# Mutating a minibinder against a Nocardia I36 family protein

The target is a peptidase inhibitor family I36 protein from Nocardia: MMSVRRILAALTVAAAAATTGTVLYAAPAAAQPCPEGKLCLWVDPDAGGRALTLGAGQNIAGLEQPYFQNVNSLFNNTDENVCFYTDPDFTGDSVGVAGHQFIGDTETELPIGSNISSVRWETC

The starting design is a 72-residue minibinder: RFVSKEALREFVDEVEREHPEVADAPLLALLRTLAEQKGAPSLRGVEHIARRLAKKAPEVKPIVDRFIERVQ

This is the structural model for those sequences.
Amino acid sequence: MMSVRRILAALTVAAAAATTGTVLYAAPAAAQPCPEGKLCLWVDPDAGGRALTLGAGQNIAGLEQPYFQNVNSLFNNTDENVCFYTDPDFTGDSVGVAGHQFIGDTETELPIGSNISSVRWETC
Amino acid sequence: RFVSKEALREFVDEVEREHPEVADAPLLALLRTLAEQKGAPSLRGVEHIARRLAKKAPEVKPIVDRFIERVQ
């Protein structure tokens, strides 16, 4: 009864490793880390997909791909307020997210949706 | 308020044991990370993530509700 859907999906990825450069990527280890003091941004809802981790106070004037205008969930695991902006350089529309808030689907939970281009640690 | 890492780990283990179909959910993996990191995780963060898990996977809601009642 093997769970073909879970382990074999991993197994098909392992078959890909058999076809290419190997071992690929050990990335899974950091897949979902978001320890205290960090803000984590994900490309898919519900902490799915690639994660970008920032420390409190780390302003980003322009998110890079794949996160530019493509942040679909986030966890502010800090004690500080953070603001997300729709345009680079902290311009455009904005929304604030308080400390320890998890937003599982930015498109339905934030007024600016997933269209986040810059991040600044302030109250807005 | 903080949640003990032991309580959070027991919760994650129960979800995985009783509902193996959600064992690979990223939200559950995030909760396990919080149970294993340094320092006790914030109750606000843990509660938010657990409630989101229950919304996405309604079958685990009874386990989530009991956990939240226990740690609040």
């Amino acid at each position: 009864m093997m769970s073909v859907r879970r382990i074999l999906a991993a197994l098909t990825v392992a078959a890909a490793a058999a076809t290419t450069g190997t071992v690929l990527y050990a990335a899974p280890a950091a897949a979902q880390p978001c320890p205290e003091g960090k803000l984590c941004l994900w490309v898919d809802p519900d902490a799915g997909g690639r994660a970008l981790t920032l420390g409190a106070g780390q302003n980003i004037a322009g998110l890079e791909q794949p996160y530019f205008q493509n942040v679909n969930s986030l966890f502010n695991n800090t004690d500080e307020n953070v603001c997300f902006y729709t345009d680079p350089d902290f311009t455009g529309d904005s929304v604030g997210v308080a400390g320890h808030q998890f937003i599982g689907d930015t498109e339905t939970e934030l007024p600016i949706g997933s269209n986040i281009s810059s991040v600044r640690w302030e109250t807005c | 308020r903080f949640v003990s890492k032991e309580a959070l780990r027991e919760f994650v283990d129960e979800v995985e044991r009783e509902h193996p179909e959600v064992a690979d959910a990223p939200l559950l993996a995030l909760l396990r990370t919080l149970a294993e990191q340094k320092g006790a995780p914030s109750l606000r963060g843990v509660e938010h993530i657990a409630r989101r898990l229950a919304k996405k996977a309604p079958e685990v809601k009874p386990i989530v509700d009991r956990f939240i009642e226990r740690v609040q």

The binder's second and third helices cover the target's Trp42, Phe75 and Phe102, with Pro33, His100 and the acidic Asp46 also in the site. All structures and binding changes here are computed by a model, not measured. Each step mutates the parent, meaning the best design so far.

## 1. What does T33I+R52L do?

It is predicted to bind worse, and its placement is uncertain. In the parent, binder Thr33 touches target Pro33, and binder Arg52 forms a salt bridge with target Asp46. Leucine cannot pair with that charge, a plausible cost, though either mutation could be responsible.

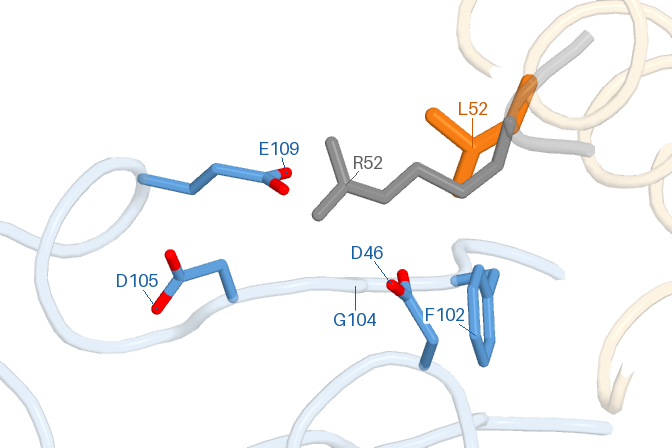
R52L near target Asp46 and Phe102, with the old side chain gray, the new one orange and target residues blue. The close-ups each come from a single predicted structure, whose polar contacts are dashed; some don't hold up in repeat predictions, and the text doesn't count them.

## 2. How does L30M+L34I fare?

Predicted binding is worse, with no reliable pose. In the parent's second helix, Leu30 rests on target Trp42 and Leu34 on target Phe75. Both replacements remain hydrophobic, so the difficulty may be shape.

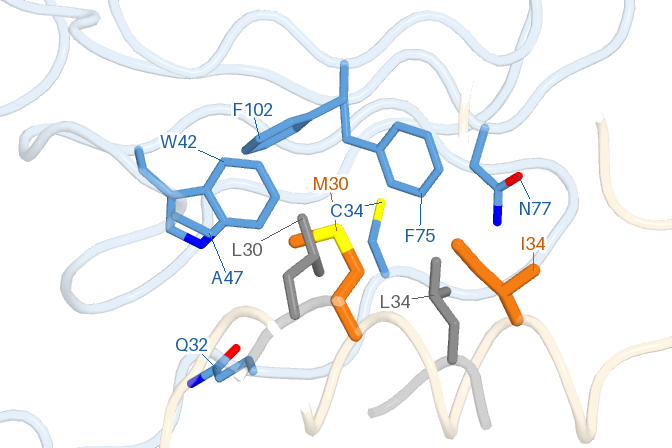
L30M+L34I beside target Trp42, Phe75 and Phe102.

## 3. What happens with L30Q?

The variant is predicted to bind worse and cannot be placed with confidence. Glutamine puts a polar amide where binder Leu30 meets target Trp42, and an aromatic surface probably offers little compensation for the water that amide must shed.

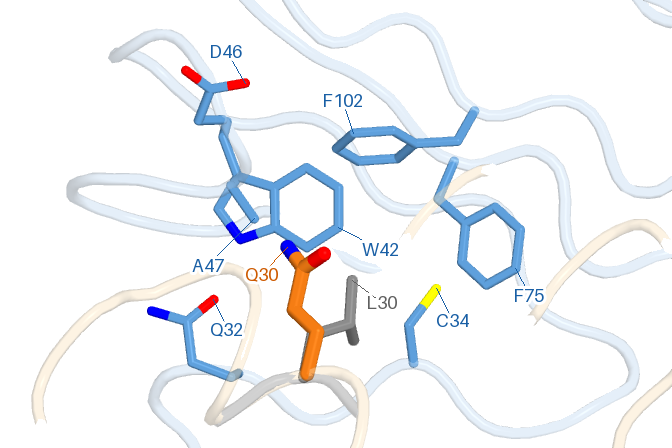
L30Q overlaid on the parent's pose, near target Trp42 and Phe75.

## 4. What comes of L30V+R44N?

This pair is predicted to bind far better and becomes the parent. Binder Val30 keeps leucine's contact with target Trp42 and adds target Pro33 and Phe75. In the third helix, Arg44 lies against target His100, whereas its replacement only grazes target His100 and Gln101.

Binder Ala29 also gains target Pro33, while binder Thr33 meets target Gln32 and hydrogen-bonds to that proline's backbone. The smaller side chains may let the second helix settle closer, but neither mutation can be credited alone.

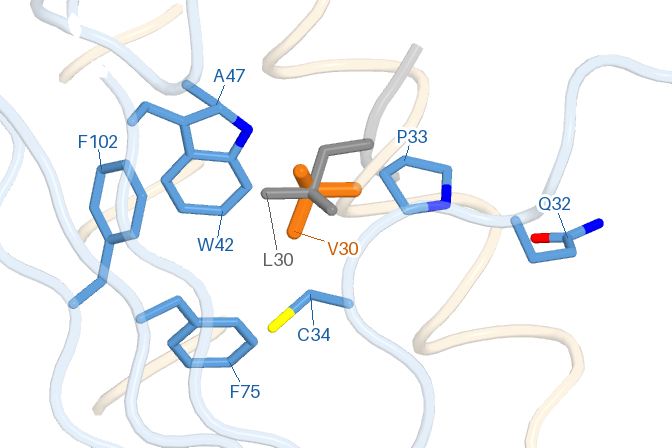
L30V among target Pro33, Trp42 and Phe75.

## 5. How does H48K+I49M compare?

It is predicted to bind far worse. Binder Lys48 keeps histidine's backbone bond to target Phe102 and turns a hydrogen bond with target Glu109 into a salt bridge. Binder Met49, like isoleucine, touches target Phe75 and Phe102. However, the binder shifts and its second helix loses contacts with target Gln32 and Pro33, which may outweigh the new charge pair.

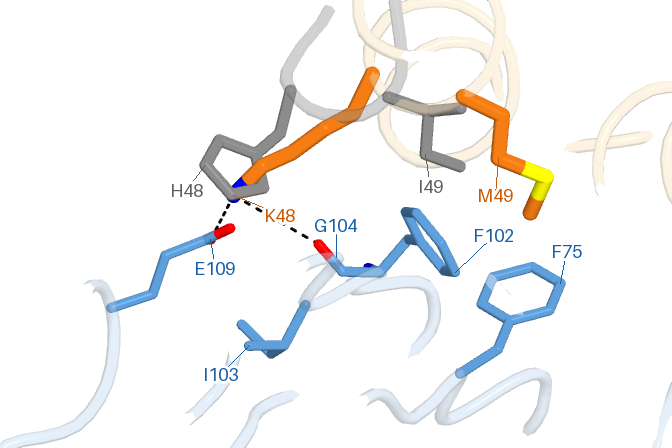
H48K+I49M near target Phe75, Phe102 and Glu109.

## 6. What follows from A29S+Q37Y?

Much worse binding is predicted. Binder Ser29 still touches target Pro33, but in the binder's loop, Tyr37 moves to target His100, giving up glutamine's contact with target Glu36 and hydrogen bond to target Asn77. The pose shifts, and binder Val30 trades target Pro33 and Trp42 for Phe102. The loop may have lost an anchor.

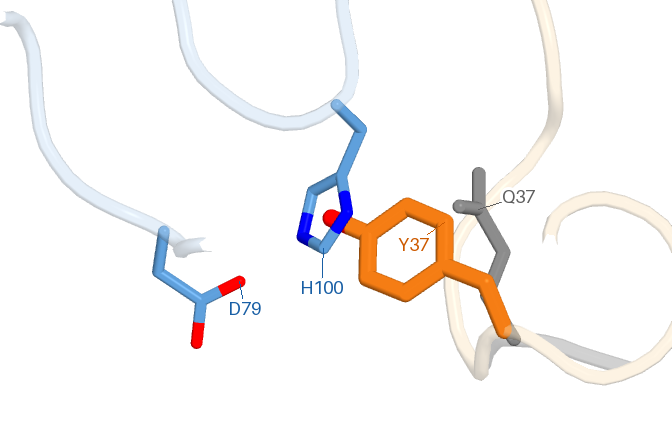
Q37Y near target Asp79 and His100, with the old binder overlaid on the new pose.

## 7. What is the effect of V30L+G39H?

The design is predicted to bind better and is carried forward. The restored Leu30 keeps target Pro33 and Trp42, exchanging Phe75 for Ala47 and Phe102. In the loop, binder His39 retains glycine's backbone bond to target Glu36 and adds packing and another hydrogen bond there. Giving that acid a side-chain partner plausibly helps, though the mutations are not separated.

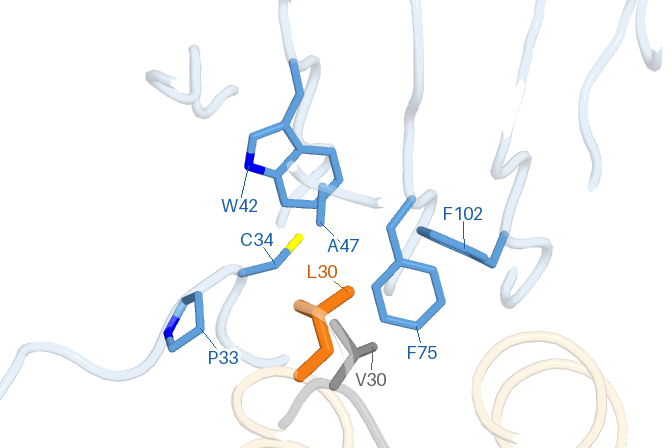
V30L among target Pro33, Trp42, Ala47 and Phe102.

## 8. What does Q37R do?

It is predicted to bind far worse, with no dependable pose. The parent's Gln37 lies against target Glu36 and hydrogen-bonds to target Asn77. Arginine might seem suited to the nearby acid, but glutamine's length and amide apparently matter more.

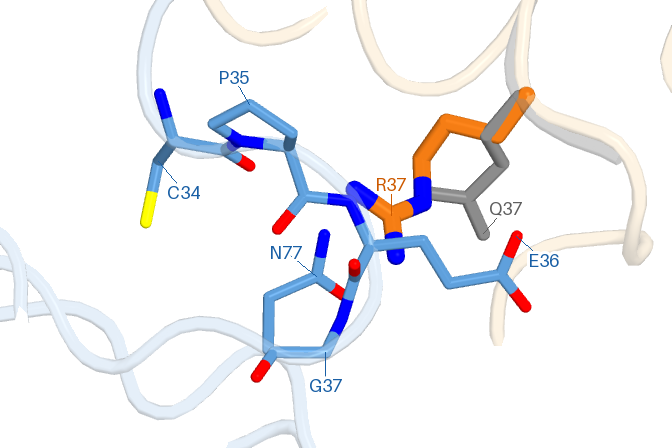
Q37R overlaid on the parent's pose, beside target Glu36 and Asn77.

## 9. How does T33Q+H48F fare?

Binding is predicted to be worse. Binder Gln33 bonds to the backbone of target Cys34, replacing threonine's bonds to target Gln32 and Pro33. Binder Phe48 touches target Gln101 and Phe102 but lacks histidine's hydrogen bonds. Binder Leu30 also loses target Pro33 and Trp42, so disturbed central packing may contribute.

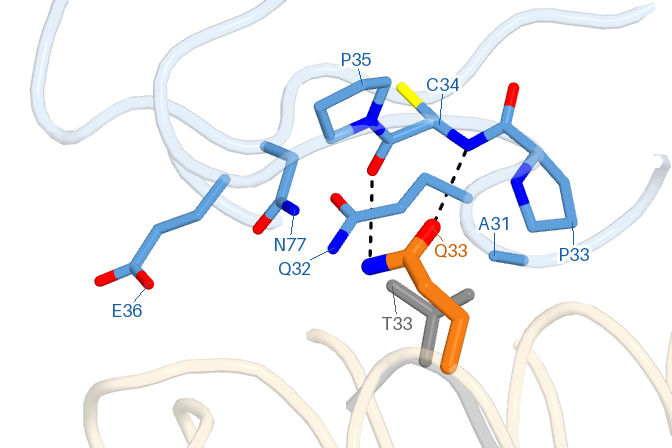
T33Q beside target Gln32, Pro33 and Cys34.

## 10. What happens with I49M alone?

It is predicted to bind better and joins the parent. Binder Met49 touches target Phe75 and Phe102, just as isoleucine does. Elsewhere, binder Pro26 gains target Gly48, while binder His48 and Arg52 each lose an interaction with target Phe102.

These contacts do not clearly explain the gain, although flexible methionine may fit the rings better. The result casts suspicion on H48K, or the combination, in step 5.

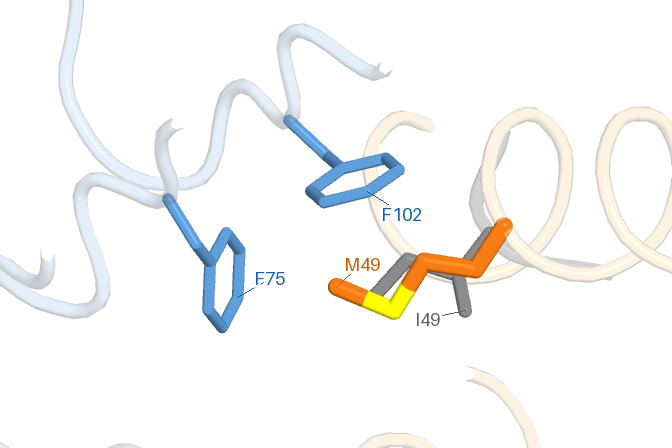
I49M against target Phe75 and Phe102.

## 11. What comes of L27D?

The prediction is for far worse binding, and the placement is unresolved. Binder Leu27 sits against target Asp46 and Phe102. Aspartate would probably repel the first and cover the second poorly.

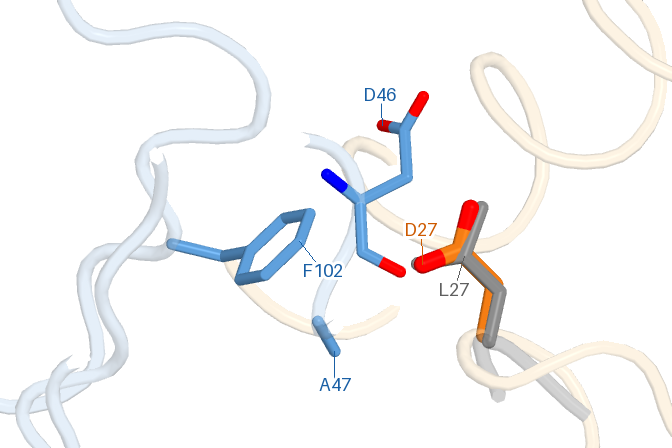
L27D overlaid on the parent's pose, near target Asp46 and Phe102.

## 12. How does L27I+H39K compare?

This pair is predicted to bind worse. Binder Ile27 preserves leucine's contacts. Binder Lys39 gains a salt bridge to target Asp79 but drops the hydrogen bonds to target Glu36, and binder Arg52 loses its bridge to target Glu109. The new charge pair seems insufficient compensation.

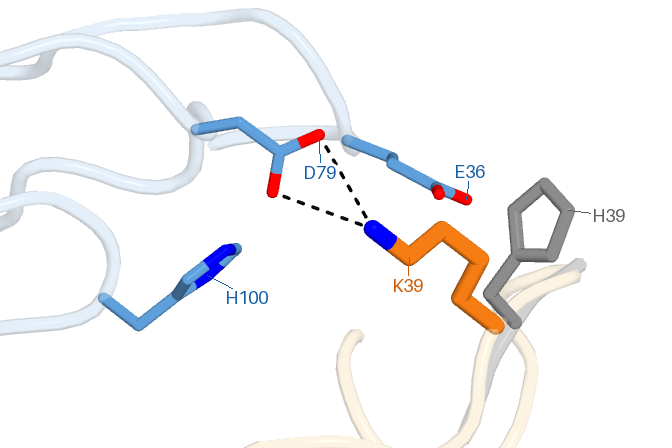
H39K near target Glu36, Asp79 and His100.

## 13. What follows from L34Y+S42T?

Predicted binding is far worse. Binder positions 34 and 42 still touch target Phe75 and His100, respectively, while binder Arg52 loses its bridge to target Glu109. The larger side chains may crowd the interface, but the contacts hardly explain so large a drop.

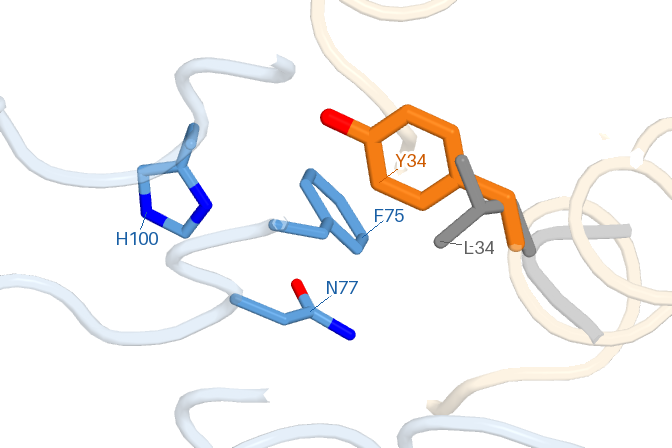
L34Y beside target Phe75, Asn77 and His100.

## 14. What is the effect of S42N+H48S?

It is predicted to bind about as well, so the parent stays. Binder Asn42 keeps serine's contact with target His100. Binder Ser48 gives up target Glu109 but bonds to the backbone of target Phe102, possibly an even exchange.

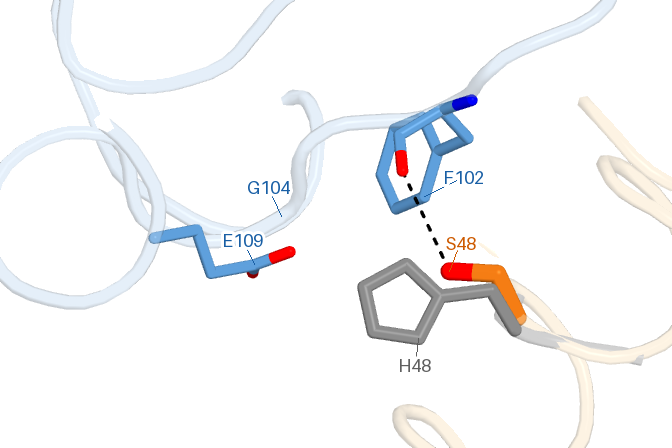
H48S near target Phe102 and Glu109.

## 15. What does L30Q+K56E do?

The variant is predicted to bind far worse, without a trustworthy pose. The parent's Leu30 contacts target Pro33, Trp42, Phe75 and Phe102, and its Lys56 pairs with target Asp46. Glutamine is already unfavorable in step 3, and glutamate likely adds charge repulsion.

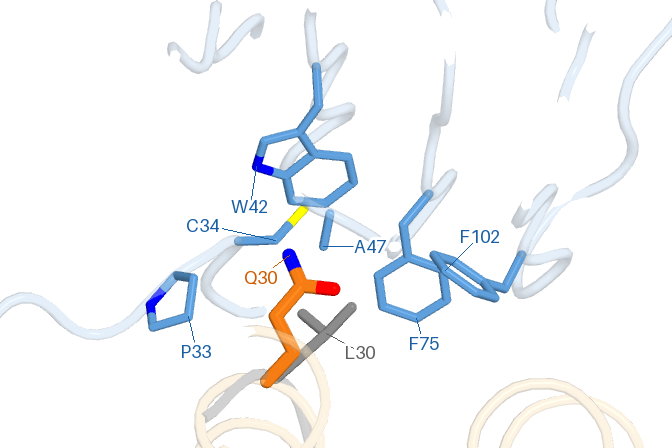
L30Q overlaid on the parent's pose, among target Trp42, Phe75 and Phe102.

## 16. How does A29L fare?

Predicted binding is essentially unchanged, and the mutation is not kept. Both alanine and leucine touch target Pro33, so the extra bulk appears to find nothing new.

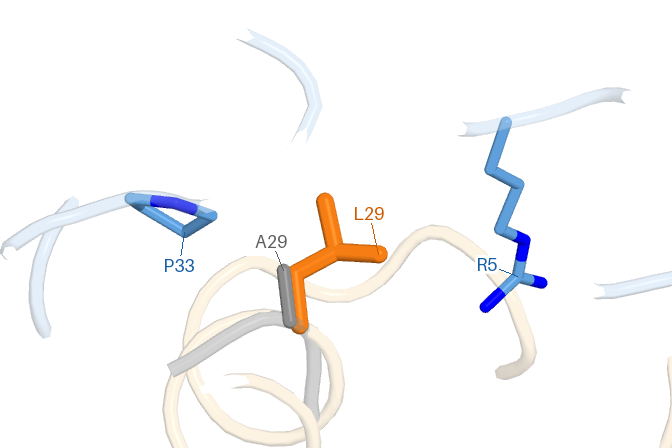
A29L near target Arg5 and Pro33.

## 17. What happens with L27A+N44V?

It is predicted to bind much worse, and its position is uncertain. Binder Asn44 only brushes the target, whereas binder Leu27 covers target Asp46 and Phe102. Shortening the leucine is therefore the likelier cause, though it is not tested alone.

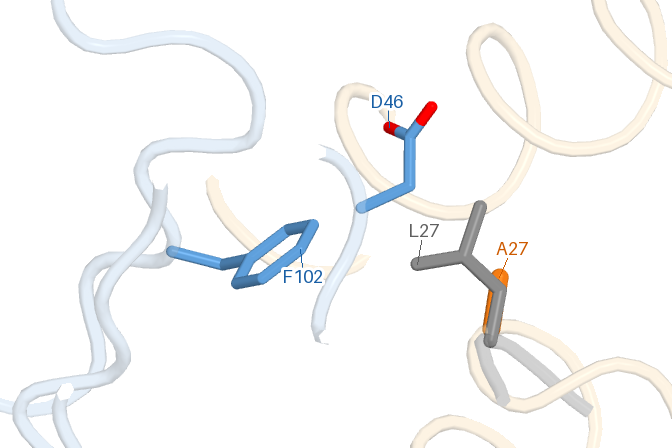
L27A beside target Asp46 and Phe102.

## 18. What comes of P26V+A29I?

Far worse binding is predicted. Binder Val26 keeps target Ala47 but loses Gly48, and binder Ile29 still meets target Pro33. Neighboring binder Leu30 loses target Trp42, Phe75 and Phe102, suggesting that the branched replacements change how the helix sits.

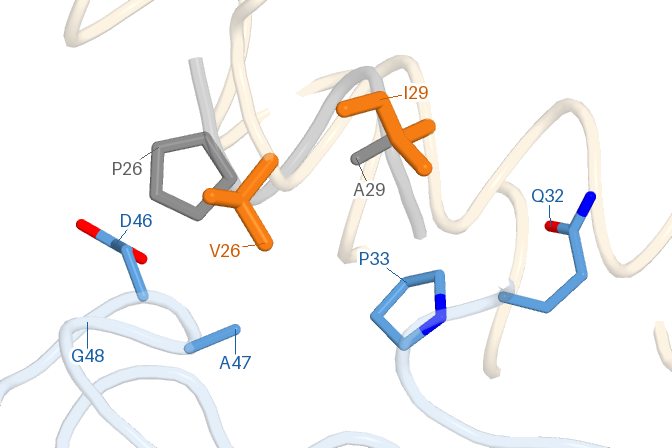
P26V+A29I near target Pro33, Ala47 and Gly48.

## 19. How does H48N compare?

It is predicted to bind about the same and is not adopted. Binder Asn48 trades histidine's packing and its bond to target Glu109 for a bond to the backbone of target Phe102. As in step 14, a smaller polar residue seems sufficient.

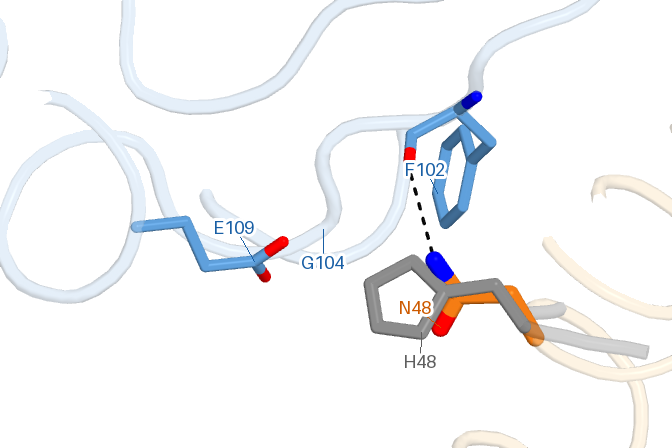
H48N near target Phe102, Gly104 and Glu109.

## Which design comes out on top?

The design from step 10 carries G39H+R44N+I49M and is predicted to bind far better than the start, with a confidently modelled interface.

Its sequence is: RFVSKEALREFVDEVEREHPEVADAPLLALLRTLAEQKHAPSLNGVEHMARRLAKKAPEVKPIVDRFIERVQ

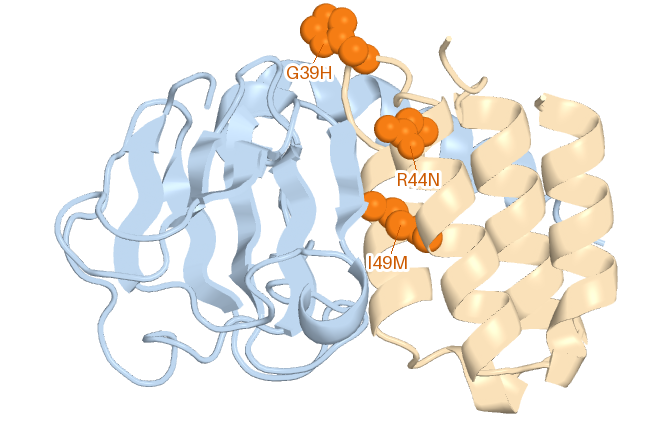
The final complex, with the target pale blue, the binder pale orange and side chains that differ from the start as orange spheres.

## What does this target want from a binder?

The predictions favor hydrophobic cover for the target's Trp42, Phe75 and Phe102, supplied by binder Leu27, leucine or valine at 30, Leu34 and Met49. Around this core, they favor binder Thr33 bonding to the backbone of target Pro33, binder Gln37 and His39 engaging target Asn77 and Glu36, and the positive binder Arg52 and Lys56 facing target Asp46.

Binder position 48 tolerates histidine, serine or asparagine, position 29 accepts alanine or leucine, and Asn44 needs little contact. The predictions argue against polar or acidic residues in the core, larger replacements for Gln37, and combinations that remove the positive charges near target Asp46 or pull the second helix away from target Pro33 and Trp42.